# Side-chain replacements in an antibody Fv against acyl carrier protein

The target was a bacterial acyl carrier protein.

Target sequence: MNSMHAEIRSFVVTNFLFGDTSRAPGDADSLLATGVVDSTGVLELVEFLEGDLGVPVADHETVPANLDSIDNIARFVDKKRAGVSA

Starting Fv, with heavy (HC) and light (LC) chains each numbered sequentially: VH: EVQLVESGGGLVQPGGSLRLSCAASGFNSDYDTVHWVRQAPGKGLEWVASIDLYLGRTYYADSVKGRFTISADTSKNTAYLQMNSLRAEDTAVYYCARDDGKSLYLLYMAYWGQGTLVTVSS VL: DIQMTQSPSSLSASVGDRVTITCRASQSIRRGFAWYQQKPGKAPKLLIYSASKLQSGVPSRFSGSRSGTDFTLTISSLQPEDFATYYCQQYRSYPFTFGEGTKVEIK

Modelled complex:
């Protein structure tokens, strides 16, 4: 659980903040509203989930409730790994 | 079912202004992105501008920055392209297009209007 | 900006032929890529999104593939209604850009 948040947080900082940990969002902060991730960055996030974490992401699952914070992403990954599909 | 209808095209002199409208049935403001794409006679497609209806962010091609403004009125299911300081090279059929509104990252153009012709000529 | 280089600019083919159109991105766009079909006097129509996913209602003779920055549209058995101009497009980052088009004509 903490390892999953850390992995997601590391991806966000590396890919959208260019390694600047001082600008890292809080785990509940909106990635879209804070401007950390724009709409084209959601594509990179989906590629990370599928490629690095092995989590298949259906088109209808790419919504803010699943993806708009580190907390949301972690819960989504946990659900997918437990076999709960959307 | 999503349907898009452009209007507002016509003949205008260089330096003039024109406002295009894109009326839609079934806009979903949660995740929709609206695009304007133009096609000069006998030429290919050129992306012009986009508006992300979820957060209201706008994006423009360099060729139109500072001259064109994209906007939307979700209560009327209508997007707009205000075109100022028009030039001959802006002559084209202008299409509005949108994604399917089901997700945040599907920015491809799933639905297209029929287009409206803008002619900029002295 | 990401340039999309499409080839060939035109081709002639017969009904039943296998047709291949290619598009190259000037930098990595991963799966932020689509194919469109346009017939004269009509708006473009989406065929393929995310490089290889077939849009609903598009015949299964159309397919897309990706190898690095090279993208391919294949029509496995060309039909009379497939004579049109085809455009590739990247939507990975703004500004979005299209290829210059490939006109497919009857031989």
């Amino acid at each position: 659980m903490n390892s999953m948040h850390a992995e997601i947080r590391s991806f966000v900082v590396t890919n959208f903040l260019f390694g600047d940990t001082s600008r890292a969002p809080g785990d509940a902060d909106s990635l879209l509203a804070t401007g950390v991730v724009d709409s084209t960055g959601v594509l990179e996030l989906v590629e990370f989930l599928e490629g690095d974490l092995g989590v298949p992401v259906a088109d209808h699952e790419t919504v803010p409730a699943n993806l708009d914070s580190i907390d949301n992403i972690a819960r989504f990954v946990d659900k997918k790994r437990a076999g709960v599909s959307a | 079912e999503v349907q898009l209808v452009e209007s507002g095209g016509g003949l205008v002199q260089p330096g003039g202004s024109l406002r295009l409208s894109c009326a839609a049935s079934g806009f979903n403001s949660d995740y929709d992105t609206v695009h304007w794409v133009r096609q000069a006679p006998g030429k290919g497609l050129e992306w012009v501008a986009s508006i992300d209806l979820y957060l209201g962010r706008t994006y423009y091609a360099d060729s139109v920055k500072g001259r064109f403004t994209i906007s939307a009125d979700t209560s009327k299911n209508t997007a707009y392209l205000q075109m100022n300081s028009l030039r001959a090279e802006d002559t084209a059929v202008y299409y509005c297009a949108r994604d399917d509104g089901k997700s945040l990252y599907l920015l491809y153009m799933a639905y297209w209007g029929q287009g409206t012709l803008v002619t900029v000529s002295s | 900006d990401i340039q999309m280089t499409q080839s060939p600019s035109s081709l002639s083919a017969s009904v039943g032929d296998r047709v291949t159109i290619t598009c190259r991105a000037s930098q990595s766009i991963r799966r932020g890529f689509a194919w469109y079909q346009q017939k004269p006097g009509k708006a473009p129509k989406l065929l393929i999104y995310s490089a290889s996913k077939l849009q609903s209602g598009v015949p299964s003779r159309f397919s897309g593939s990706r190898s690095g920055t090279d993208f391919t549209l294949t029509i496995s058995s060309l039909q009379p209604e497939d004579f049109a101009t085809y455009y590739c497009q990247q939507y990975r980052s703004y500004p979005f850009t299209f290829g210059e088009g490939t006109k497919v004509e009857i031989k």

All structures and binding outcomes described here were computed rather than measured.

## Round 1: HC R57N, Y105I, L106S and LC S93R

The variant carrying HC R57N, Y105I and L106S with LC S93R was predicted to bind better than the starting design and became the baseline. LC R93 formed a salt bridge with target E44. HC I105, in CDR-H3, retained the tyrosine's contacts with target V42, L43 and T62, but not V46 or the hydrogen bond to D59. HC S106 left target D59, and HC N57 only grazed D38. No replacement could be credited individually.

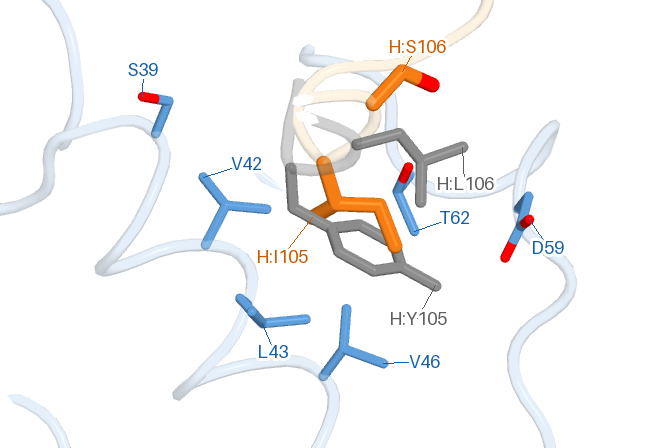
HC Y105I and L106S near target V42, L43, D59 and T62, with old side chains gray, new ones orange and target residues blue. These views use one predicted model apiece and draw its polar contacts as dashes; a bond that most other predictions lack is treated as absent in the text.

## Round 2: LC R93L

The LC R93L variant was modelled to associate less readily than the baseline. Leucine in this CDR-L3 position could not maintain the salt bridge to target E44, suggesting that positive charge suited this acidic stretch of helix.

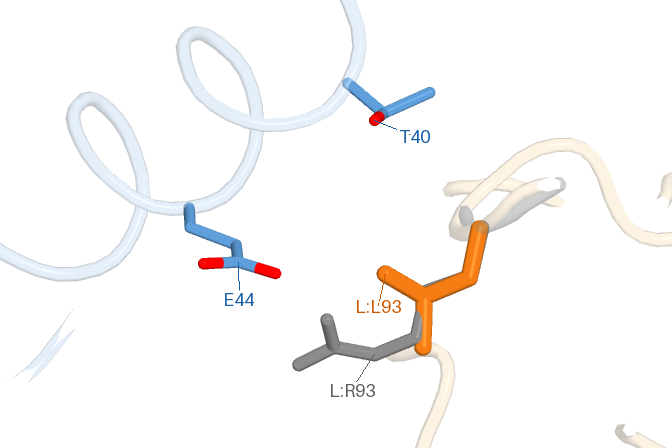
LC R93L beside target T40 and E44.

## Round 3: HC Y59R and L104V

With HC Y59R and L104V, the Fv was expected to lose affinity. HC R59 exchanged a hydrogen bond to target D38 for a salt bridge. HC V104 kept the backbone pairing with target T62 but no longer reached L32 or V63, so it may have underfilled this hydrophobic patch.

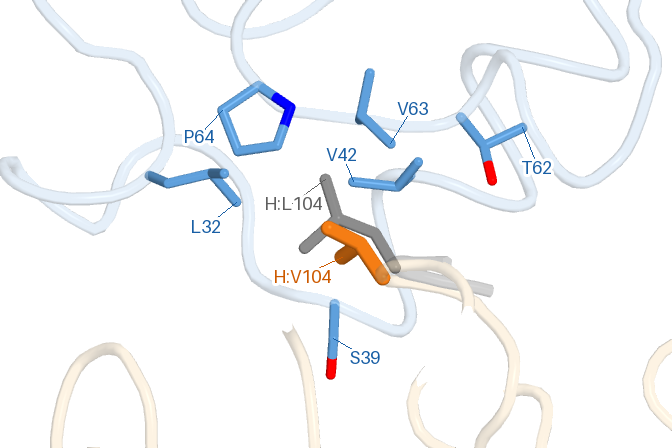
HC L104V among target L32, V42, T62, V63 and P64.

## Round 4: HC Y31N and L55G

When HC Y31N and L55G were applied, predicted binding weakened sharply. HC Y31 in CDR-H1 had rested against target V63 and P64, and HC L55 in CDR-H2 against L32. Neither smaller residue held a contact, and the combined loss of nonpolar surface probably explained the decline.

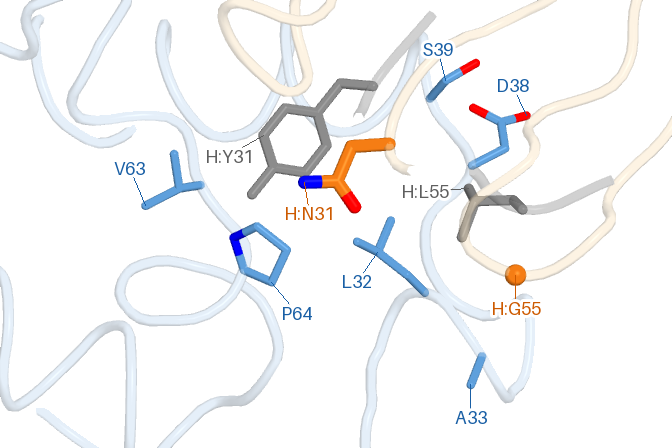
HC Y31N and L55G near target L32, V63 and P64.

## Round 5: HC L55I, D99N, I105Y and LC R93S

The variant combining HC L55I, D99N and I105Y with LC R93S was dropped, as it was predicted to bind far worse. It gave up the arginine that paired with target E44 and altered the side chains facing L32, V42 and L43. No reliable pose emerged, leaving the cause unresolved.

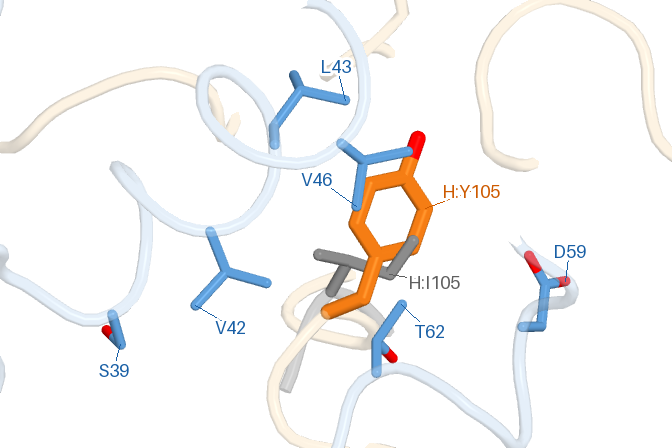
HC I105Y near target V42, L43, V46, D59 and T62.

## Round 6: LC R30A

The LC R30A variant was modelled to associate more readily and became the baseline. Alanine still touched target E47, as the arginine had. Neighbouring LC R31 gained a hydrogen bond to the target V57 backbone, and LC S50 one to D59, while LC K53 lost its D59 salt bridge. Shortening the side chain may have let CDR-L1 settle more favorably.

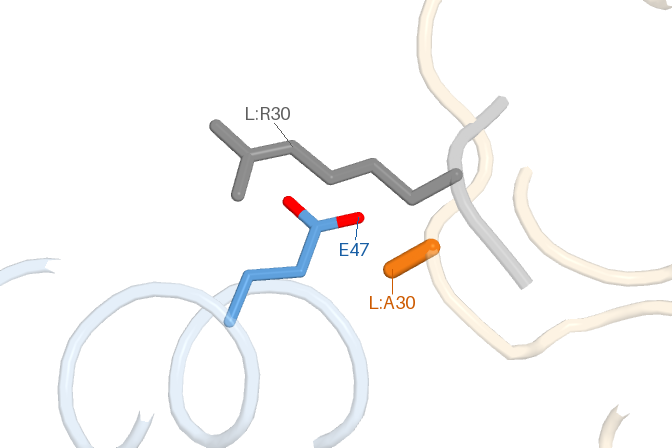
LC R30A beside target E47.

## Round 7: HC D52S, L55K, S103I and LC R31F

With HC D52S, L55K and S103I and LC R31F, a large loss of affinity was expected. In the baseline, HC D52 hydrogen-bonded to target S39, HC L55 lay against L32 and D38, HC S103 bonded to D59 and T62, and LC R31 bridged E50 and D59. Much of this polar network was presumably disrupted, although the variant could not be placed with confidence.

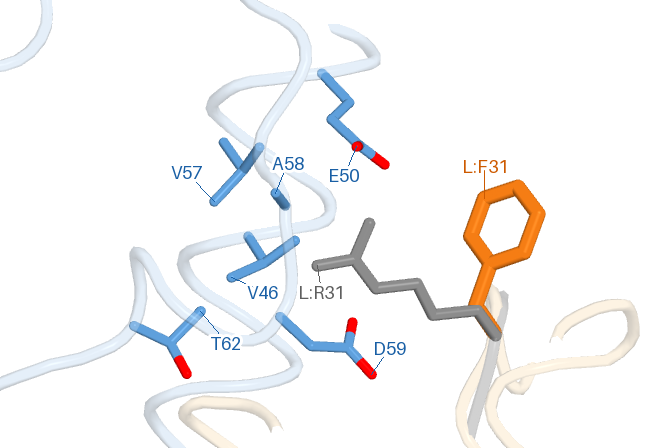
LC R31F, laid onto the earlier design's pose, near target E50, V57 and D59.

## Round 8: HC T33I and D99N

When HC T33I and D99N were applied, predicted binding strengthened greatly, and the pair entered the baseline. Neither position touched the target consistently before or after, so contacts did not explain the gain. Better loop support, or less negative charge near an acidic target, was conceivable, but HC D99N had also been present in the much poorer variant of round 5.

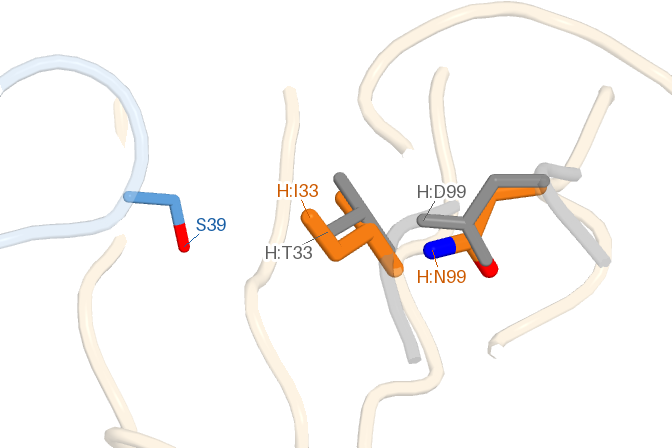
HC T33I and D99N, shown with target S39.

## Round 9: HC I105L and LC A30G

The variant with HC I105L and LC A30G was predicted to bind worse and was discarded. HC L105 kept the isoleucine's partners and added a backbone hydrogen bond to target T62, whereas LC G30 scarcely reached E47. Hydrogen bonds from HC D52 to target S39 and HC Y59 to D38 disappeared, suggesting a shift in the interface.

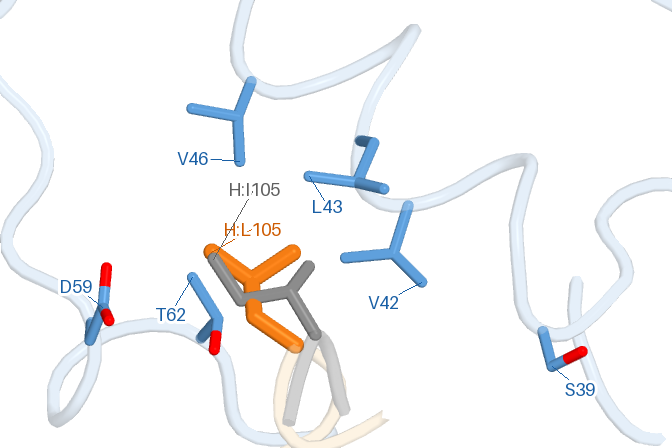
HC I105L against target V42, L43, D59 and T62.

## Round 10: HC I33T and LC R31L

The variant with HC I33T and LC R31L was modelled to associate far less readily. LC L31 lost the arginine's salt bridges to target E50 and D59 and its hydrogen bond to V57, although LC K53 regained D59. A hydrocarbon side chain seemed ill suited to these carboxylates, but the reversion at HC 33, still out of contact, may also have contributed.

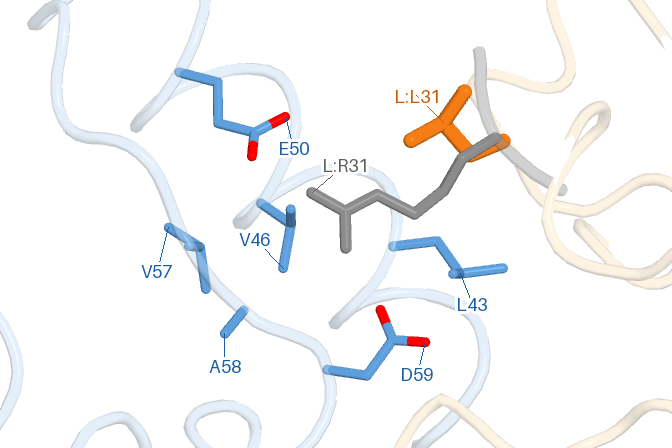
LC R31L near target E50, V57 and D59.

## Round 11: HC L55F

HC L55F was expected to lower affinity. The ring added contacts with target V37 and S39 to those with L32 and D38, but the backbone hydrogen bond from HC L104 to S39 was lost. The extra bulk may have disturbed the fit along this target loop.

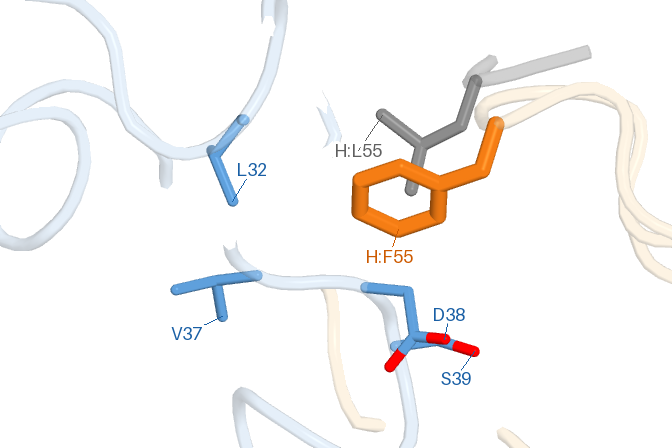
HC L55F against target L32, V37, D38 and S39.

## Round 12: HC S103Y and LC I29Y, A30Y, F96H

When HC S103Y and LC I29Y, A30Y and F96H were applied, predicted binding stayed about the same, and the baseline stood. HC Y103 traded hydrogen bonds to target D59 and T62 for packing against D59 and H60. LC Y30 hydrogen-bonded to target E47 and E50, while LC Y29 remained peripheral. LC H96 largely withdrew from target T40, and LC R92 lost its E44 salt bridge. Gains and losses apparently cancelled.

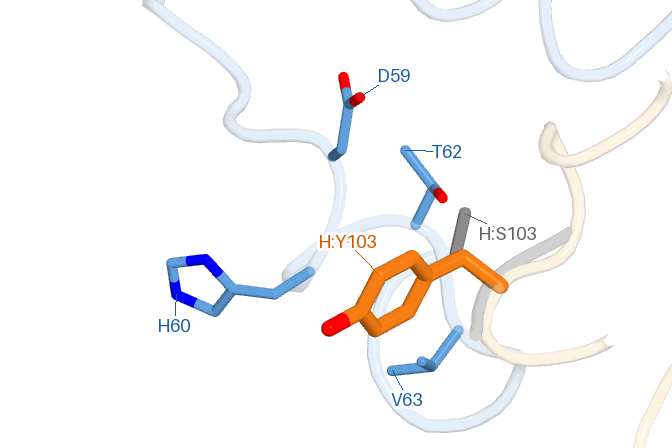
HC S103Y near target D59, H60 and T62.

## Round 13: HC I33N, S103V, L104D and I105V

The variant bearing HC I33N, S103V, L104D and I105V was predicted to bind far worse and was set aside. No dependable pose was obtained. Putting a carboxylate where HC L104 had met target L32, V42 and V63 was plausibly costly, as was removing the HC S103 hydroxyl, but neither effect was isolated.

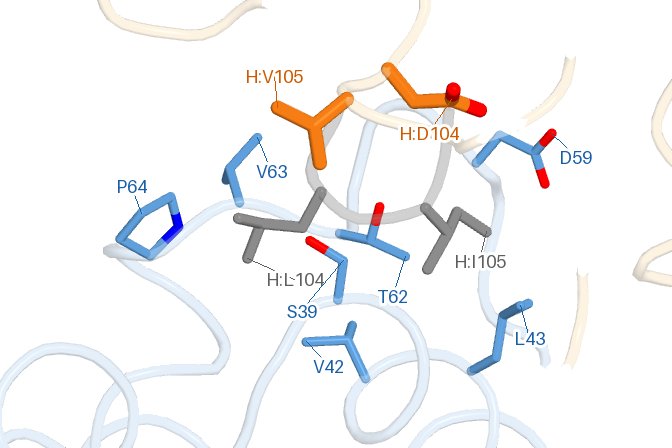
HC L104D and I105V, laid onto the earlier design's pose, near target V42, L43, T62 and P64.

## Round 14: HC L55F, L104W and LC G32W, Y94L

The variant with HC L55F and L104W and LC G32W and Y94L was modelled to associate less readily. HC W104 extended to target L67 and D68 but lost V63 and the S39 hydrogen bond. LC W32 newly engaged target L43, V46 and E47, while LC L94 loosened from T40 and HC F55 left D38. Since HC L55F was unfavorable alone, the tryptophans could not be judged separately.

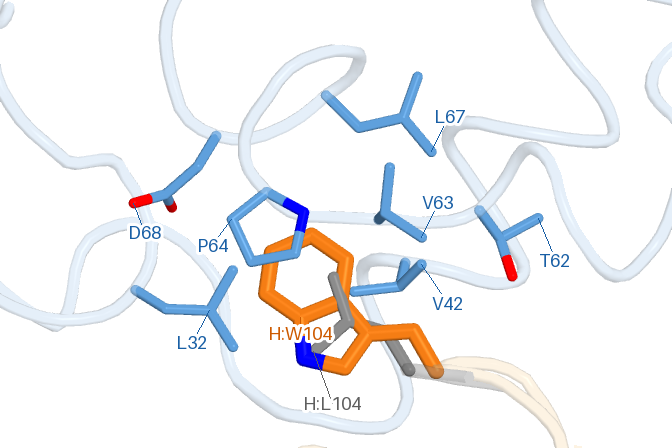
HC L104W among target L32, V42, P64, L67 and D68.

## Round 15: HC Y54F and LC Y91L

With HC Y54F and LC Y91L, affinity was expected to fall. HC F54 still lay against target P64, but LC L91 only brushed L43, which the tyrosine had contacted firmly. CDR-H2 also lost its hydrogen bonds to target D38 and S39, so the effect may have spread beyond the replaced positions.

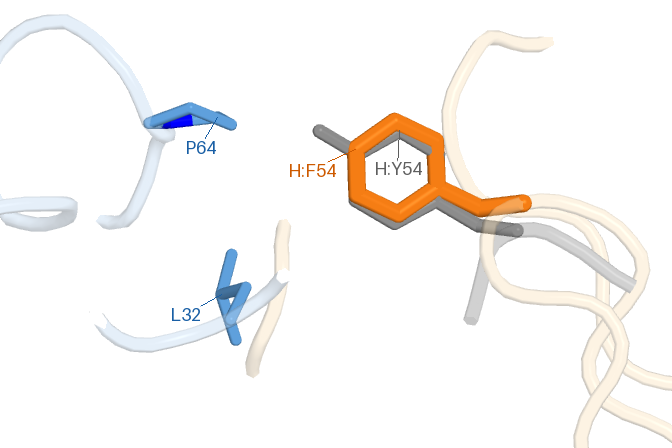
HC Y54F near target L32 and P64.

## Round 16: HC I105L, Y108G and LC A30R, R93S

When HC I105L and Y108G and LC A30R and R93S were applied, predicted binding weakened markedly. LC R30 formed a salt bridge with target E47, and HC L105 exchanged D59 for V46, but heavy-chain hydrogen bonds to D38 and S39 were lost. LC R93 had by then only grazed the target, as did its serine replacement. HC Y108 had made no stable contact, so its removal may have acted through loop flexibility.

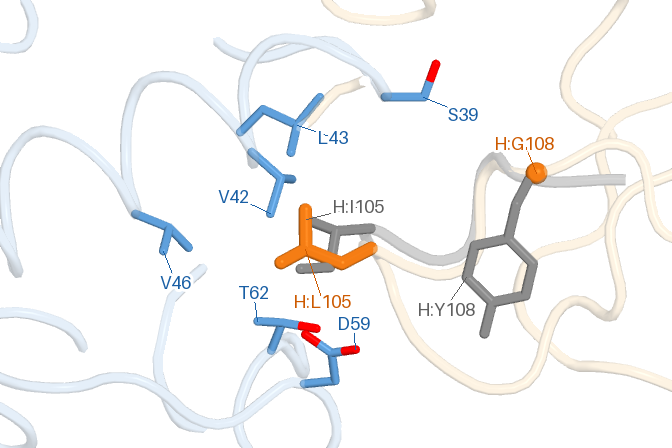
HC I105L and Y108G, shown with target V42, L43, V46 and T62.

## The final design and the target's preferences

The best design was the baseline from round 8, which had a confidently modelled interface and was predicted to bind far better than the start. It carried HC T33I, R57N, D99N, Y105I and L106S, with LC R30A and S93R.

Final sequence: VH: EVQLVESGGGLVQPGGSLRLSCAASGFNSDYDIVHWVRQAPGKGLEWVASIDLYLGNTYYADSVKGRFTISADTSKNTAYLQMNSLRAEDTAVYYCARNDGKSLISLYMAYWGQGTLVTVSS VL: DIQMTQSPSSLSASVGDRVTITCRASQSIARGFAWYQQKPGKAPKLLIYSASKLQSGVPSRFSGSRSGTDFTLTISSLQPEDFATYYCQQYRRYPFTFGEGTKVEIK

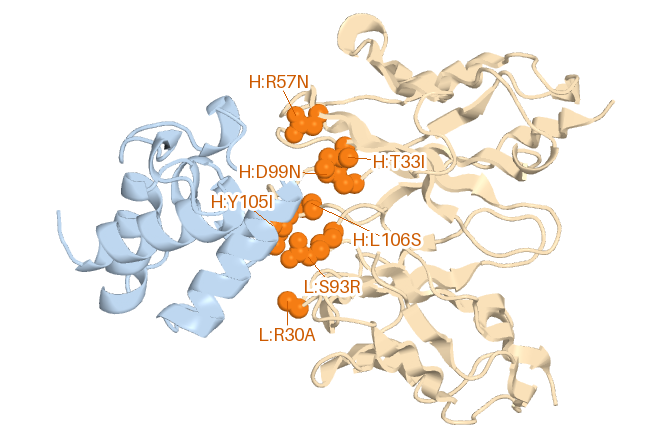
The final complex, with the target pale blue, the binder pale orange and side chains differing from the start as orange spheres.

The predictions favored a hydrophobic centre, with leucine at HC 104 and isoleucine at HC 105 covering target L32, V42, L43 and T62 to P64. Tyrosines at HC 31, HC 54 and LC 91 and leucine at HC 55 bordered it. Around this centre, they favored arginines at LC 31, 92 and 93 facing target E44, E47, E50 and D59, and hydrogen bonds from HC D52 and Y59 to target S39 and D38. Alanine was preferred to arginine at LC 30, and HC I33 with N99 helped without direct contact.

Replacements to avoid, on evidence mostly from combined variants, were shrinking or charging HC 104, stripping the side chains at HC 31 and 55, enlarging HC 55, and substituting hydrophobic residues for the arginines at LC 31 or 93. Added bulk or salt bridges did not improve predicted binding when existing hydrogen bonds to target D38 and S39 were lost.